# Nanobody design against a response regulator receiver protein

The site on this response regulator receiver protein posed a mixed chemical problem. A helix exposed methionines and other nonpolar side chains beside several glutamates, with aromatic and basic residues in the neighbouring loops. A binder had to cover greasy surface without stranding charges away from water.

Target sequence: MNAPRVLIVEDEAVIAMALEMFLEELGAQVVATAGNVQEALQKATSEDFDIAFLDINLNGQKAHVLPGVLERRHKPFAFVTGYGEQGVLEAHADAPVVAKPFSRDAISTALEKLKSRLPGGPIG

Starting nanobody: QVQLVESGGGLAQAGGSLRLSCAASGRLSSNYIMAWFRQPPGKEREFVAAGHWSRDRTYYADSVKGRFTISRDNAKNTVYLQMNSLKPEDTAVYYCAAAELKSGLLYRFITYWGQGTQVTVSS

Predicted complex (target, then binder):
Amino acid sequence: MNAPRVLIVEDEAVIAMALEMFLEELGAQVVATAGNVQEALQKATSEDFDIAFLDINLNGQKAHVLPGVLERRHKPFAFVTGYGEQGVLEAHADAPVVAKPFSRDAISTALEKLKSRLPGGPIG
Amino acid sequence: QVQLVESGGGLAQAGGSLRLSCAASGRLSSNYIMAWFRQPPGKEREFVAAGHWSRDRTYYADSVKGRFTISRDNAKNTVYLQMNSLKPEDTAVYYCAAAELKSGLLYRFITYWGQGTQVTVSS
């Protein structure tokens, strides 16, 4: 299987829709989205996916626990970040960071890094 | 440039239906996400529904799933919001919005806003 399954965590539906479109153009399959902290925790804990793209600032709430949940499940993830998230980014320095506003190229770069961290990741 | 003009608002009773229209002046292409937002009295504006102009992709707020449907008519350059099973909590000014996806870049959340149309749902 060379189509990674993706969880998107993003409270702005238009941004989530744009992320999904870029990821699908890049060969990924978005299998779940979450727009609030409760939904994000539920899906990060129980959904069947390979990688995640996270905005941890959800409706003004900081979902600081999400990176830890994903690490314990061995699910590579990237931050899609805006203003004011410096401390969480430092605590998870190995995770790729995509700044908002983002481009398809920035998403592509992050996606390739995450794919390389998957078991049996793509060759080249 | 794109201008968005909403219509179809008004008074409805709980359990009733309304259909909002959003007519666009100017060119809408495969590079747009169209959305509906609403602002309830005394509250911040909140997301309702979004759809891609040319692809079958839709998103809905949990509070409206199963009751509201976003659709489009490309020939009329118009986006619709069909609102069924209306509740008093749906009372709000409804805004049409558009986000332009430029090639390779999500430029911003919302590029264009309409002026809004009032929907009032009585018990």
């Amino acid at each position: 299987m060379n189509a990674p399954r993706v969880l998107i965590v993003e409270d702005e539906a238009v941004i989530a829709m744009a992320l999904e479109m870029f990821l699908e153009e890049l060969g990924a399959q978005v299998v779940a989205t979450a727009g609030n902290v409760q939904e994000a925790l539920q899906k990060a804990t129980s959904e069947d996916f390979d990688i995640a793209f996270l905005d941890i600032n959800l409706n003004g709430q900081k979902a600081h626990v999400l990176p830890g949940v994903l690490e314990r499940r061995h699910k590579p993830f990237a931050f899609v970040t805006g203003y004011g998230e410096q401390g969480v980014l430092e605590a998870h320095a190995d995770a790729p960071v995509v700044a908002k506003p983002f481009s398809r190229d920035a998403i592509s770069t992050a996606l390739e890094k995450l794919k390389s961290r998957l078991p049996g990741g793509p060759i080249g | 440039q794109v201008q968005l003009v909403e219509s179809g608002g008004g008074l409805a009773q709980a359990g009733g239906s309304l259909r909002l229209s959003c007519a666009a002046s100017g060119r809408l292409s495969s590079n747009y996400i169209m959305a509906w937002f609403r602002q309830p009295p005394g509250k911040e504006r909140e997301f309702v529904a979004a759809g891609h102009w040319s692809r079958d992709r839709t998103y809905y707020a949990d509070s409206v799933k199963g009751r509201f449907t976003i659709s489009r008519d490309n020939a009329k350059n118009t986006v619709y919001l069909q609102m069924n099973s209306l509740k008093p909590e749906d009372t709000a000014v409804y805004y049409c919005a558009a986000a332009e996806l430029k090639s390779g870049l999500l430029y911003r959340f919302i590029t264009y806003w309409g002026q809004g149309t009032q929907v009032t749902v009585s018990s």

All structures and binding changes described here were computed, not measured. Numbering runs sequentially along each chain rather than following an antibody scheme. Target residues are labelled as such, and all others belong to the binder. Each round was compared with the working design, the best up to that point.

1. I33L altered a CDR1 residue that rested against target V14, M17, A18 and M21. Predicted affinity decreased, and I33 stayed. The variant could not be placed reliably, but since the two side chains are isomers, shape probably mattered on this nonpolar patch.

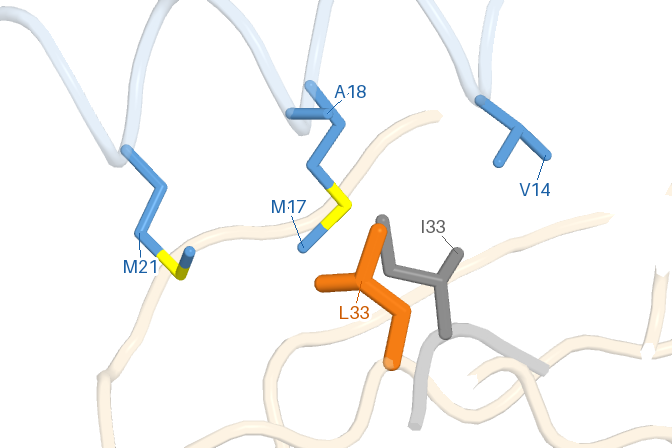
I33L is shown with the old side chain in gray, the new one in orange, and target V14, M17, A18 and M21 in blue. These views use one predicted model apiece and draw its polar contacts as dashes; the text counts only contacts that most of the models share.

2. I33E put a carboxylate at the same position, facing the same patch. The substitution was predicted to be severely damaging and was dropped. No dependable pose emerged; burying a charge among nonpolar side chains was the likely cost.

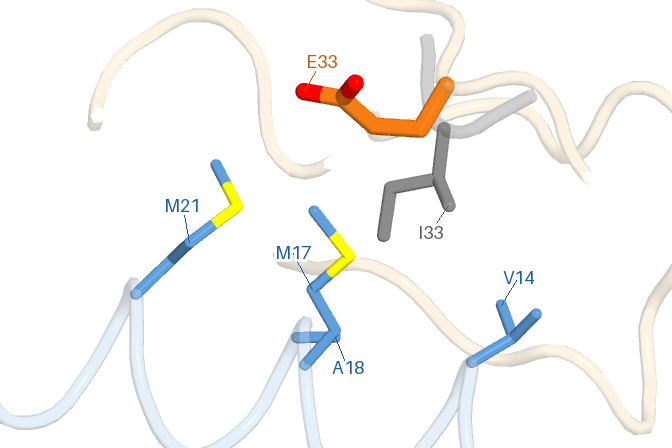
I33E is overlaid on the earlier pose beside target V14, M17, A18 and M21.

3. Y107H/I110L changed two CDR3 residues that grazed target P101 and V14, respectively. The pair was predicted to be tolerated, without benefit, and was not kept. H107 still brushed target P101 and L110 had no lasting contact, suggesting that little had been at stake.

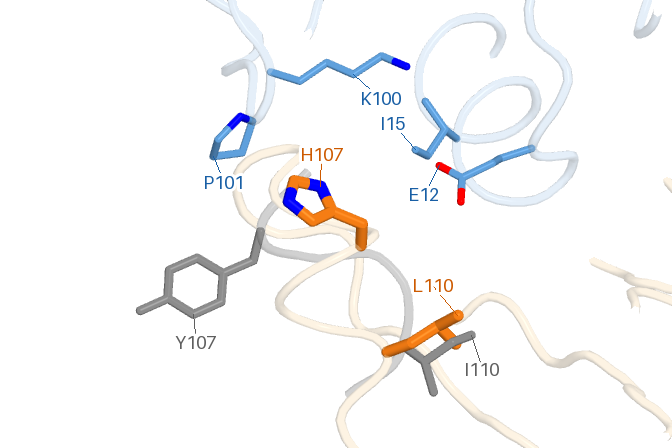
Y107H/I110L is shown near target E12, I15, K100 and P101, with the old binder overlaid on the new pose.

4. F109Y added a hydroxyl to a CDR3 ring that lay against target I15. The predicted effect was neutral, so F109 remained. Y109 reached target E12 as well as I15, and L105 met target F102, but R55 lost its salt bridge to target E24. Gains and losses may have cancelled.

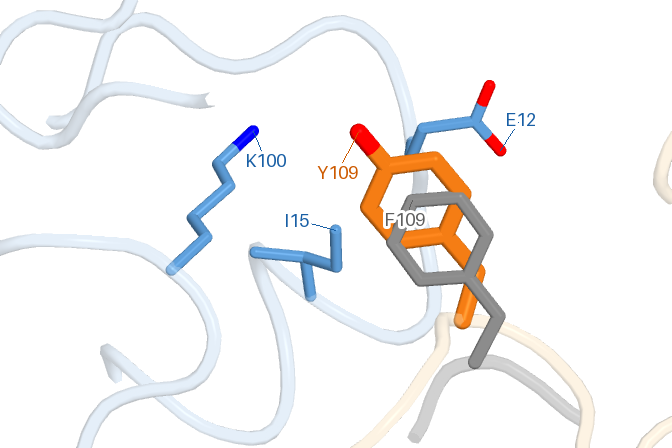
F109Y is shown with target E12, I15 and K100.

5. H52Y/L106P replaced a CDR2 histidine touching target M21 and a CDR3 leucine that contacted target A18 and F102, with a backbone hydrogen bond to the latter. Predicted affinity increased, and both entered the working design. Y52 lay across target M17 and M21 and hydrogen-bonded to target E20 and the M17 backbone. P106, lacking an amide hydrogen, only skimmed target P101. Elsewhere, A50 met target M17, L105 met target I15, and S103 formed a backbone hydrogen bond with target R104, while Y59 left target A13 and A16. Tyrosine plausibly suited the boundary between nonpolar and acidic surface, although neither substitution was tested alone.

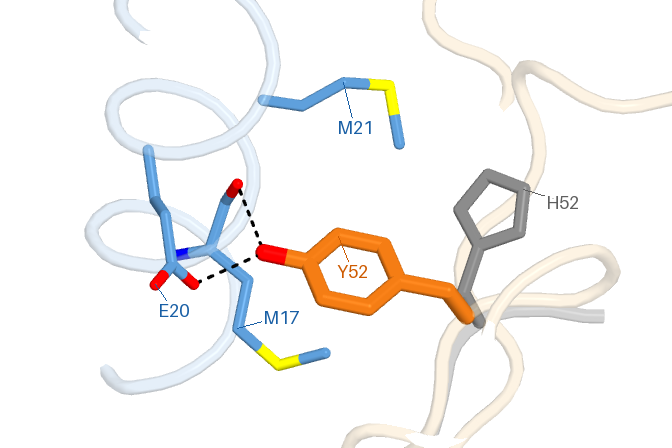
H52Y is shown with target M17, E20 and M21.

6. R57T/G104I/L105N spanned CDR2 and CDR3. R57 had formed salt bridges with target E20 and E24, and G104 had lightly touched target F22 and residues 102–104. L105 had contacted target I15, A18 and F102, sharing a backbone hydrogen bond with the last. The predicted effect was strongly negative, and the set was discarded. Without a trustworthy pose, lost charge pairs, loop crowding and lost nonpolar contact all remained possible causes.

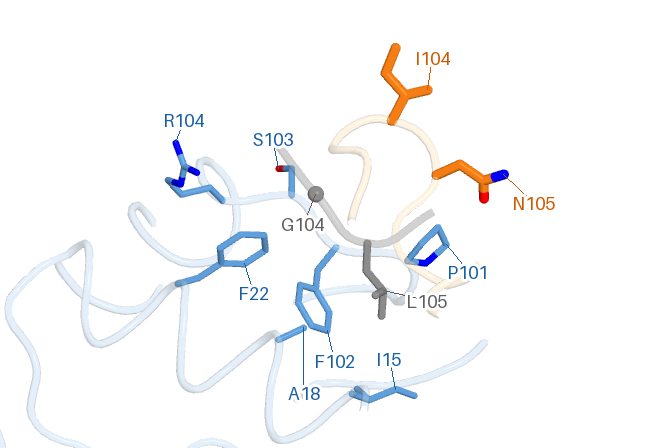
G104I/L105N is overlaid on the earlier pose near target I15, A18, F22 and F102.

7. S29T added a methyl group to a CDR1 residue with no stable target contact. Predicted affinity fell, and S29 was retained. T29 was equally unengaged, yet the links from R57 to target E24, S103 to target R104 and L105 to target I15 disappeared. The local contacts did not explain these distant losses.

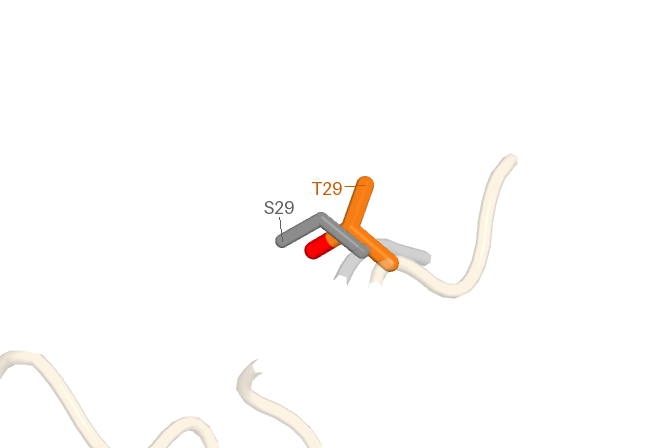
S29T is shown with no target residue close enough to draw.

8. S29T/G104I combined that substitution with a branched side chain in place of the glycine skirting target F22 and residues 102–104. The pair was predicted to be damaging and was set aside. Neither new residue engaged the target, and the pose shifted: among other changes, I33 traded target V14 and A18 for M21, and R57 lost target E24. Because S29T was unfavorable alone, the contribution of G104I was unclear.

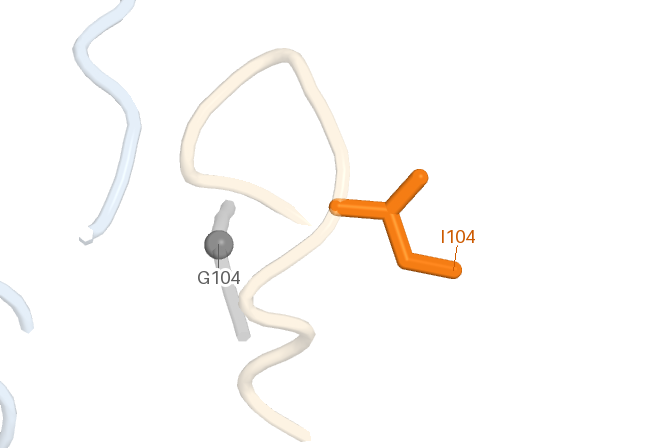
G104I is shown with the old binder overlaid on the new pose and no target residue within drawing range.

9. S103N/L105N/P106E rewrote the CDR3 stretch that bonded to the backbone of target R104 and F102, covered target I15 and A18, and brushed target P101. Predicted affinity decreased sharply, leaving the working design unchanged. N103 contacted and hydrogen-bonded to target R104, but N105 and E106 merely grazed target S103. Losing the leucine's contacts was a plausible cause, shared with round 6 but isolated in neither.

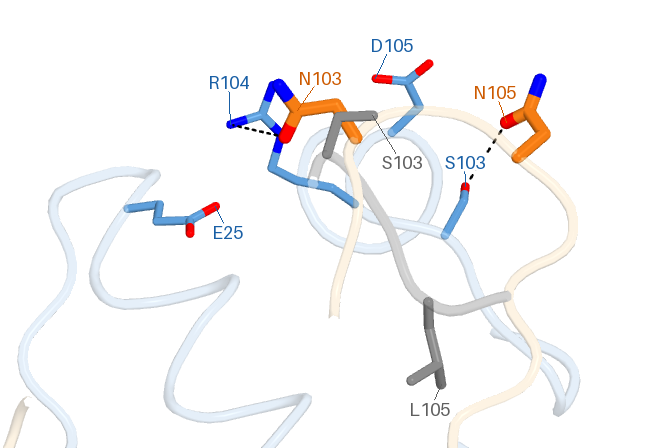
S103N/L105N is shown near target E25, S103, R104 and D105, with the old binder overlaid on the new pose.

10. I33Y/G104L/P106G changed the isoleucine seated on target V14, M17 and A18, plus two residues in glancing contact around target P101 and F102. The predicted effect was heavily negative, and none was kept. The binding geometry was uncertain. Tyrosine may have been too bulky for the patch, and moving glycine while removing proline may have reshaped CDR3.

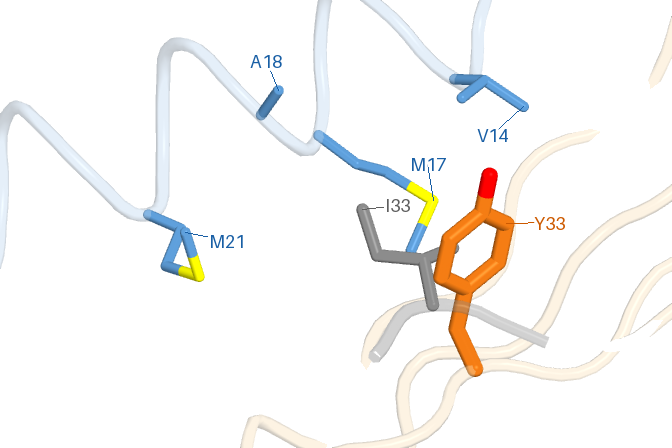
I33Y is shown with target V14, M17, A18 and M21.

11. L28I/K102D/R108S replaced one CDR1 and two CDR3 residues, none in sustained contact with the target. The combination was predicted to be advantageous and became the working design. D102 formed a salt bridge with target R104, and F109 reached target F102, while I28 and S108 stayed unengaged. The backbone bonds from S103 and L105 were lost, as was the L105 contact with target I15. The new charge pair was the most direct explanation, though its share could not be separated.

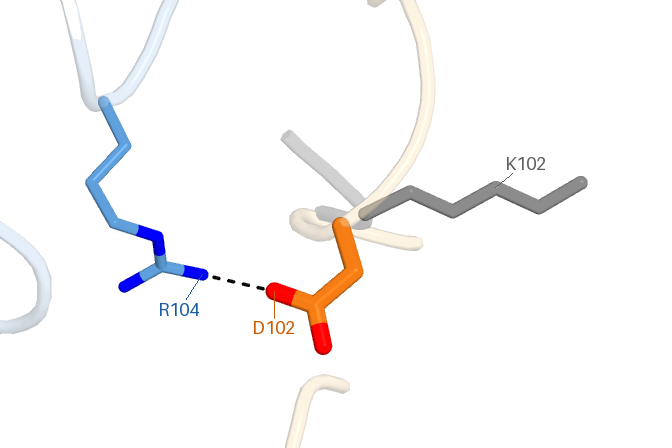
K102D is shown with target R104.

12. E100D shortened an acidic CDR3 side chain that had no regular partner on the target. Predicted affinity rose, and the substitution was carried forward. D100 also lacked a partner, but N31 gained a hydrogen bond to target E25 and F109 reached target K100. The benefit was probably indirect, perhaps through loop conformation.

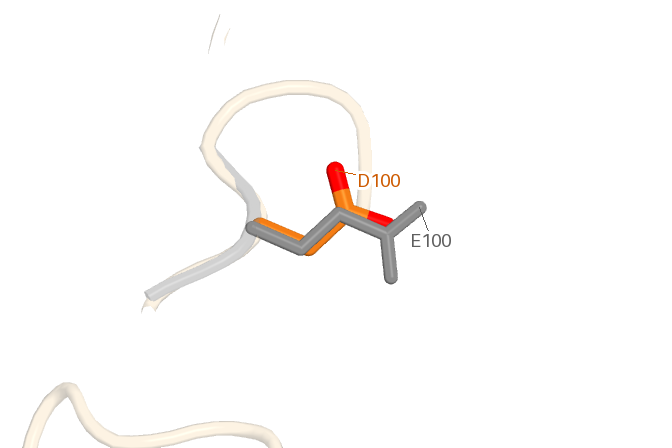
E100D is shown with no target residue near enough to include.

13. L105T placed a smaller, more polar residue where leucine now only skimmed target P101 and F102. The predicted effect was negative, so L105 stayed. T105 grazed target P101, and both contacts gained in round 12 vanished, although N31 met target M21. Leucine may have supported the loop arrangement despite its light contact.

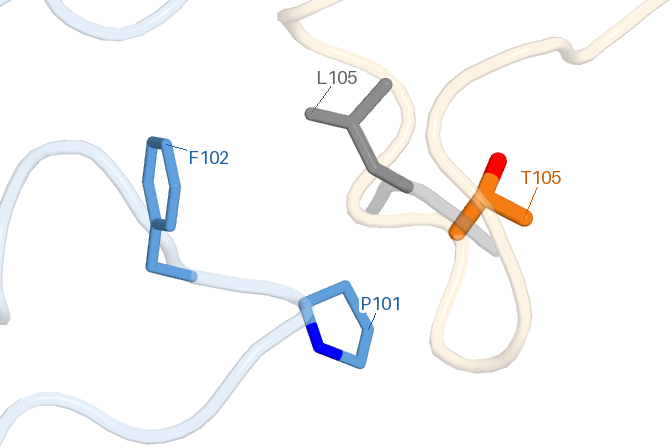
L105T is shown with target P101 and F102.

14. N31R/R57T replaced the asparagine bonded to target E25 and the arginine paired with target E20 and E24. Predicted affinity was essentially unchanged, and the pair was not adopted. R31 formed a salt bridge with target E25 and lay against target M21, but approached the like-charged target R104. T57 disengaged, and R55 left target M21. One arginine may have compensated for the other.

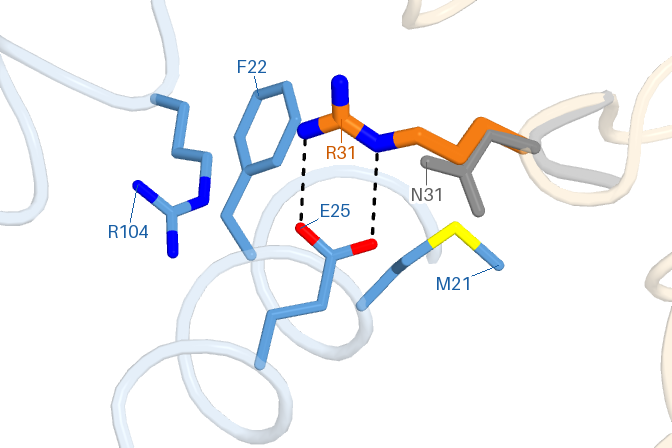
N31R is shown with target M21, F22, E25 and R104.

15. S30R/Y52I/L105A changed a serine grazing target M21, the tyrosine bonded to target M17 and E20, and the leucine beside target P101 and F102. The set was predicted to be highly damaging and was rejected. I52 still touched both target methionines but made no hydrogen bonds to the target, R30 and A105 found no partners, and F109 lost target K100. Removing the hydroxyl and the leucine could both have contributed.

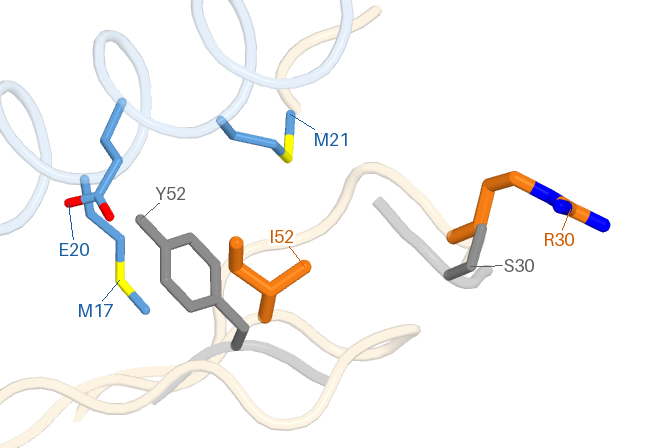
S30R/Y52I is shown with target M17, E20 and M21.

The best design overall came from round 12 and carried L28I/H52Y/E100D/K102D/L106P/R108S. Its predicted affinity was far above that of the start, and its interface was modelled with confidence.

Final sequence: QVQLVESGGGLAQAGGSLRLSCAASGRISSNYIMAWFRQPPGKEREFVAAGYWSRDRTYYADSVKGRFTISRDNAKNTVYLQMNSLKPEDTAVYYCAAADLDSGLPYSFITYWGQGTQVTVSS

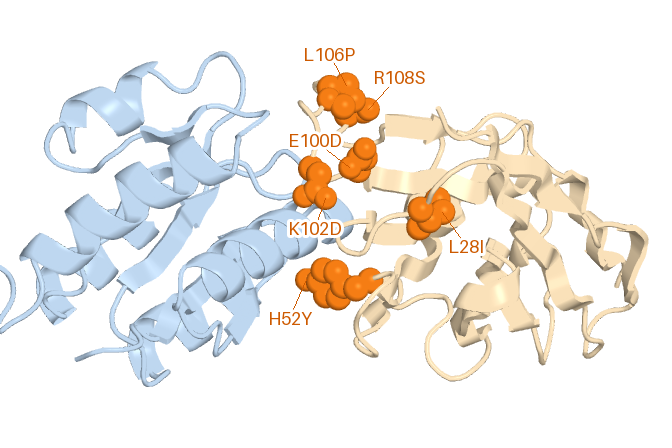
The final complex is shown with the target in pale blue, the binder in pale orange, and side chains that differ from the start as orange spheres.

The predictions favored a nonpolar core: I33 on target V14, M17 and A18, L101 on target A18, M21 and F22, and an aromatic ring at 109 between target I15 and residues 100–102. Around it, they favored donors and positive charges facing the glutamates, with Y52 and Y59 at target E20, R55 and R57 at target E24, and N31 at target E25. An acid at 102 complemented target R104, while aspartate at 100 and leucine at 105 appeared to help indirectly. They argued against reshaping or charging I33, placing threonine at 29, making 105 small or polar and, on evidence from combined substitutions only, enlarging G104 or giving up the hydrogen bonds of Y52.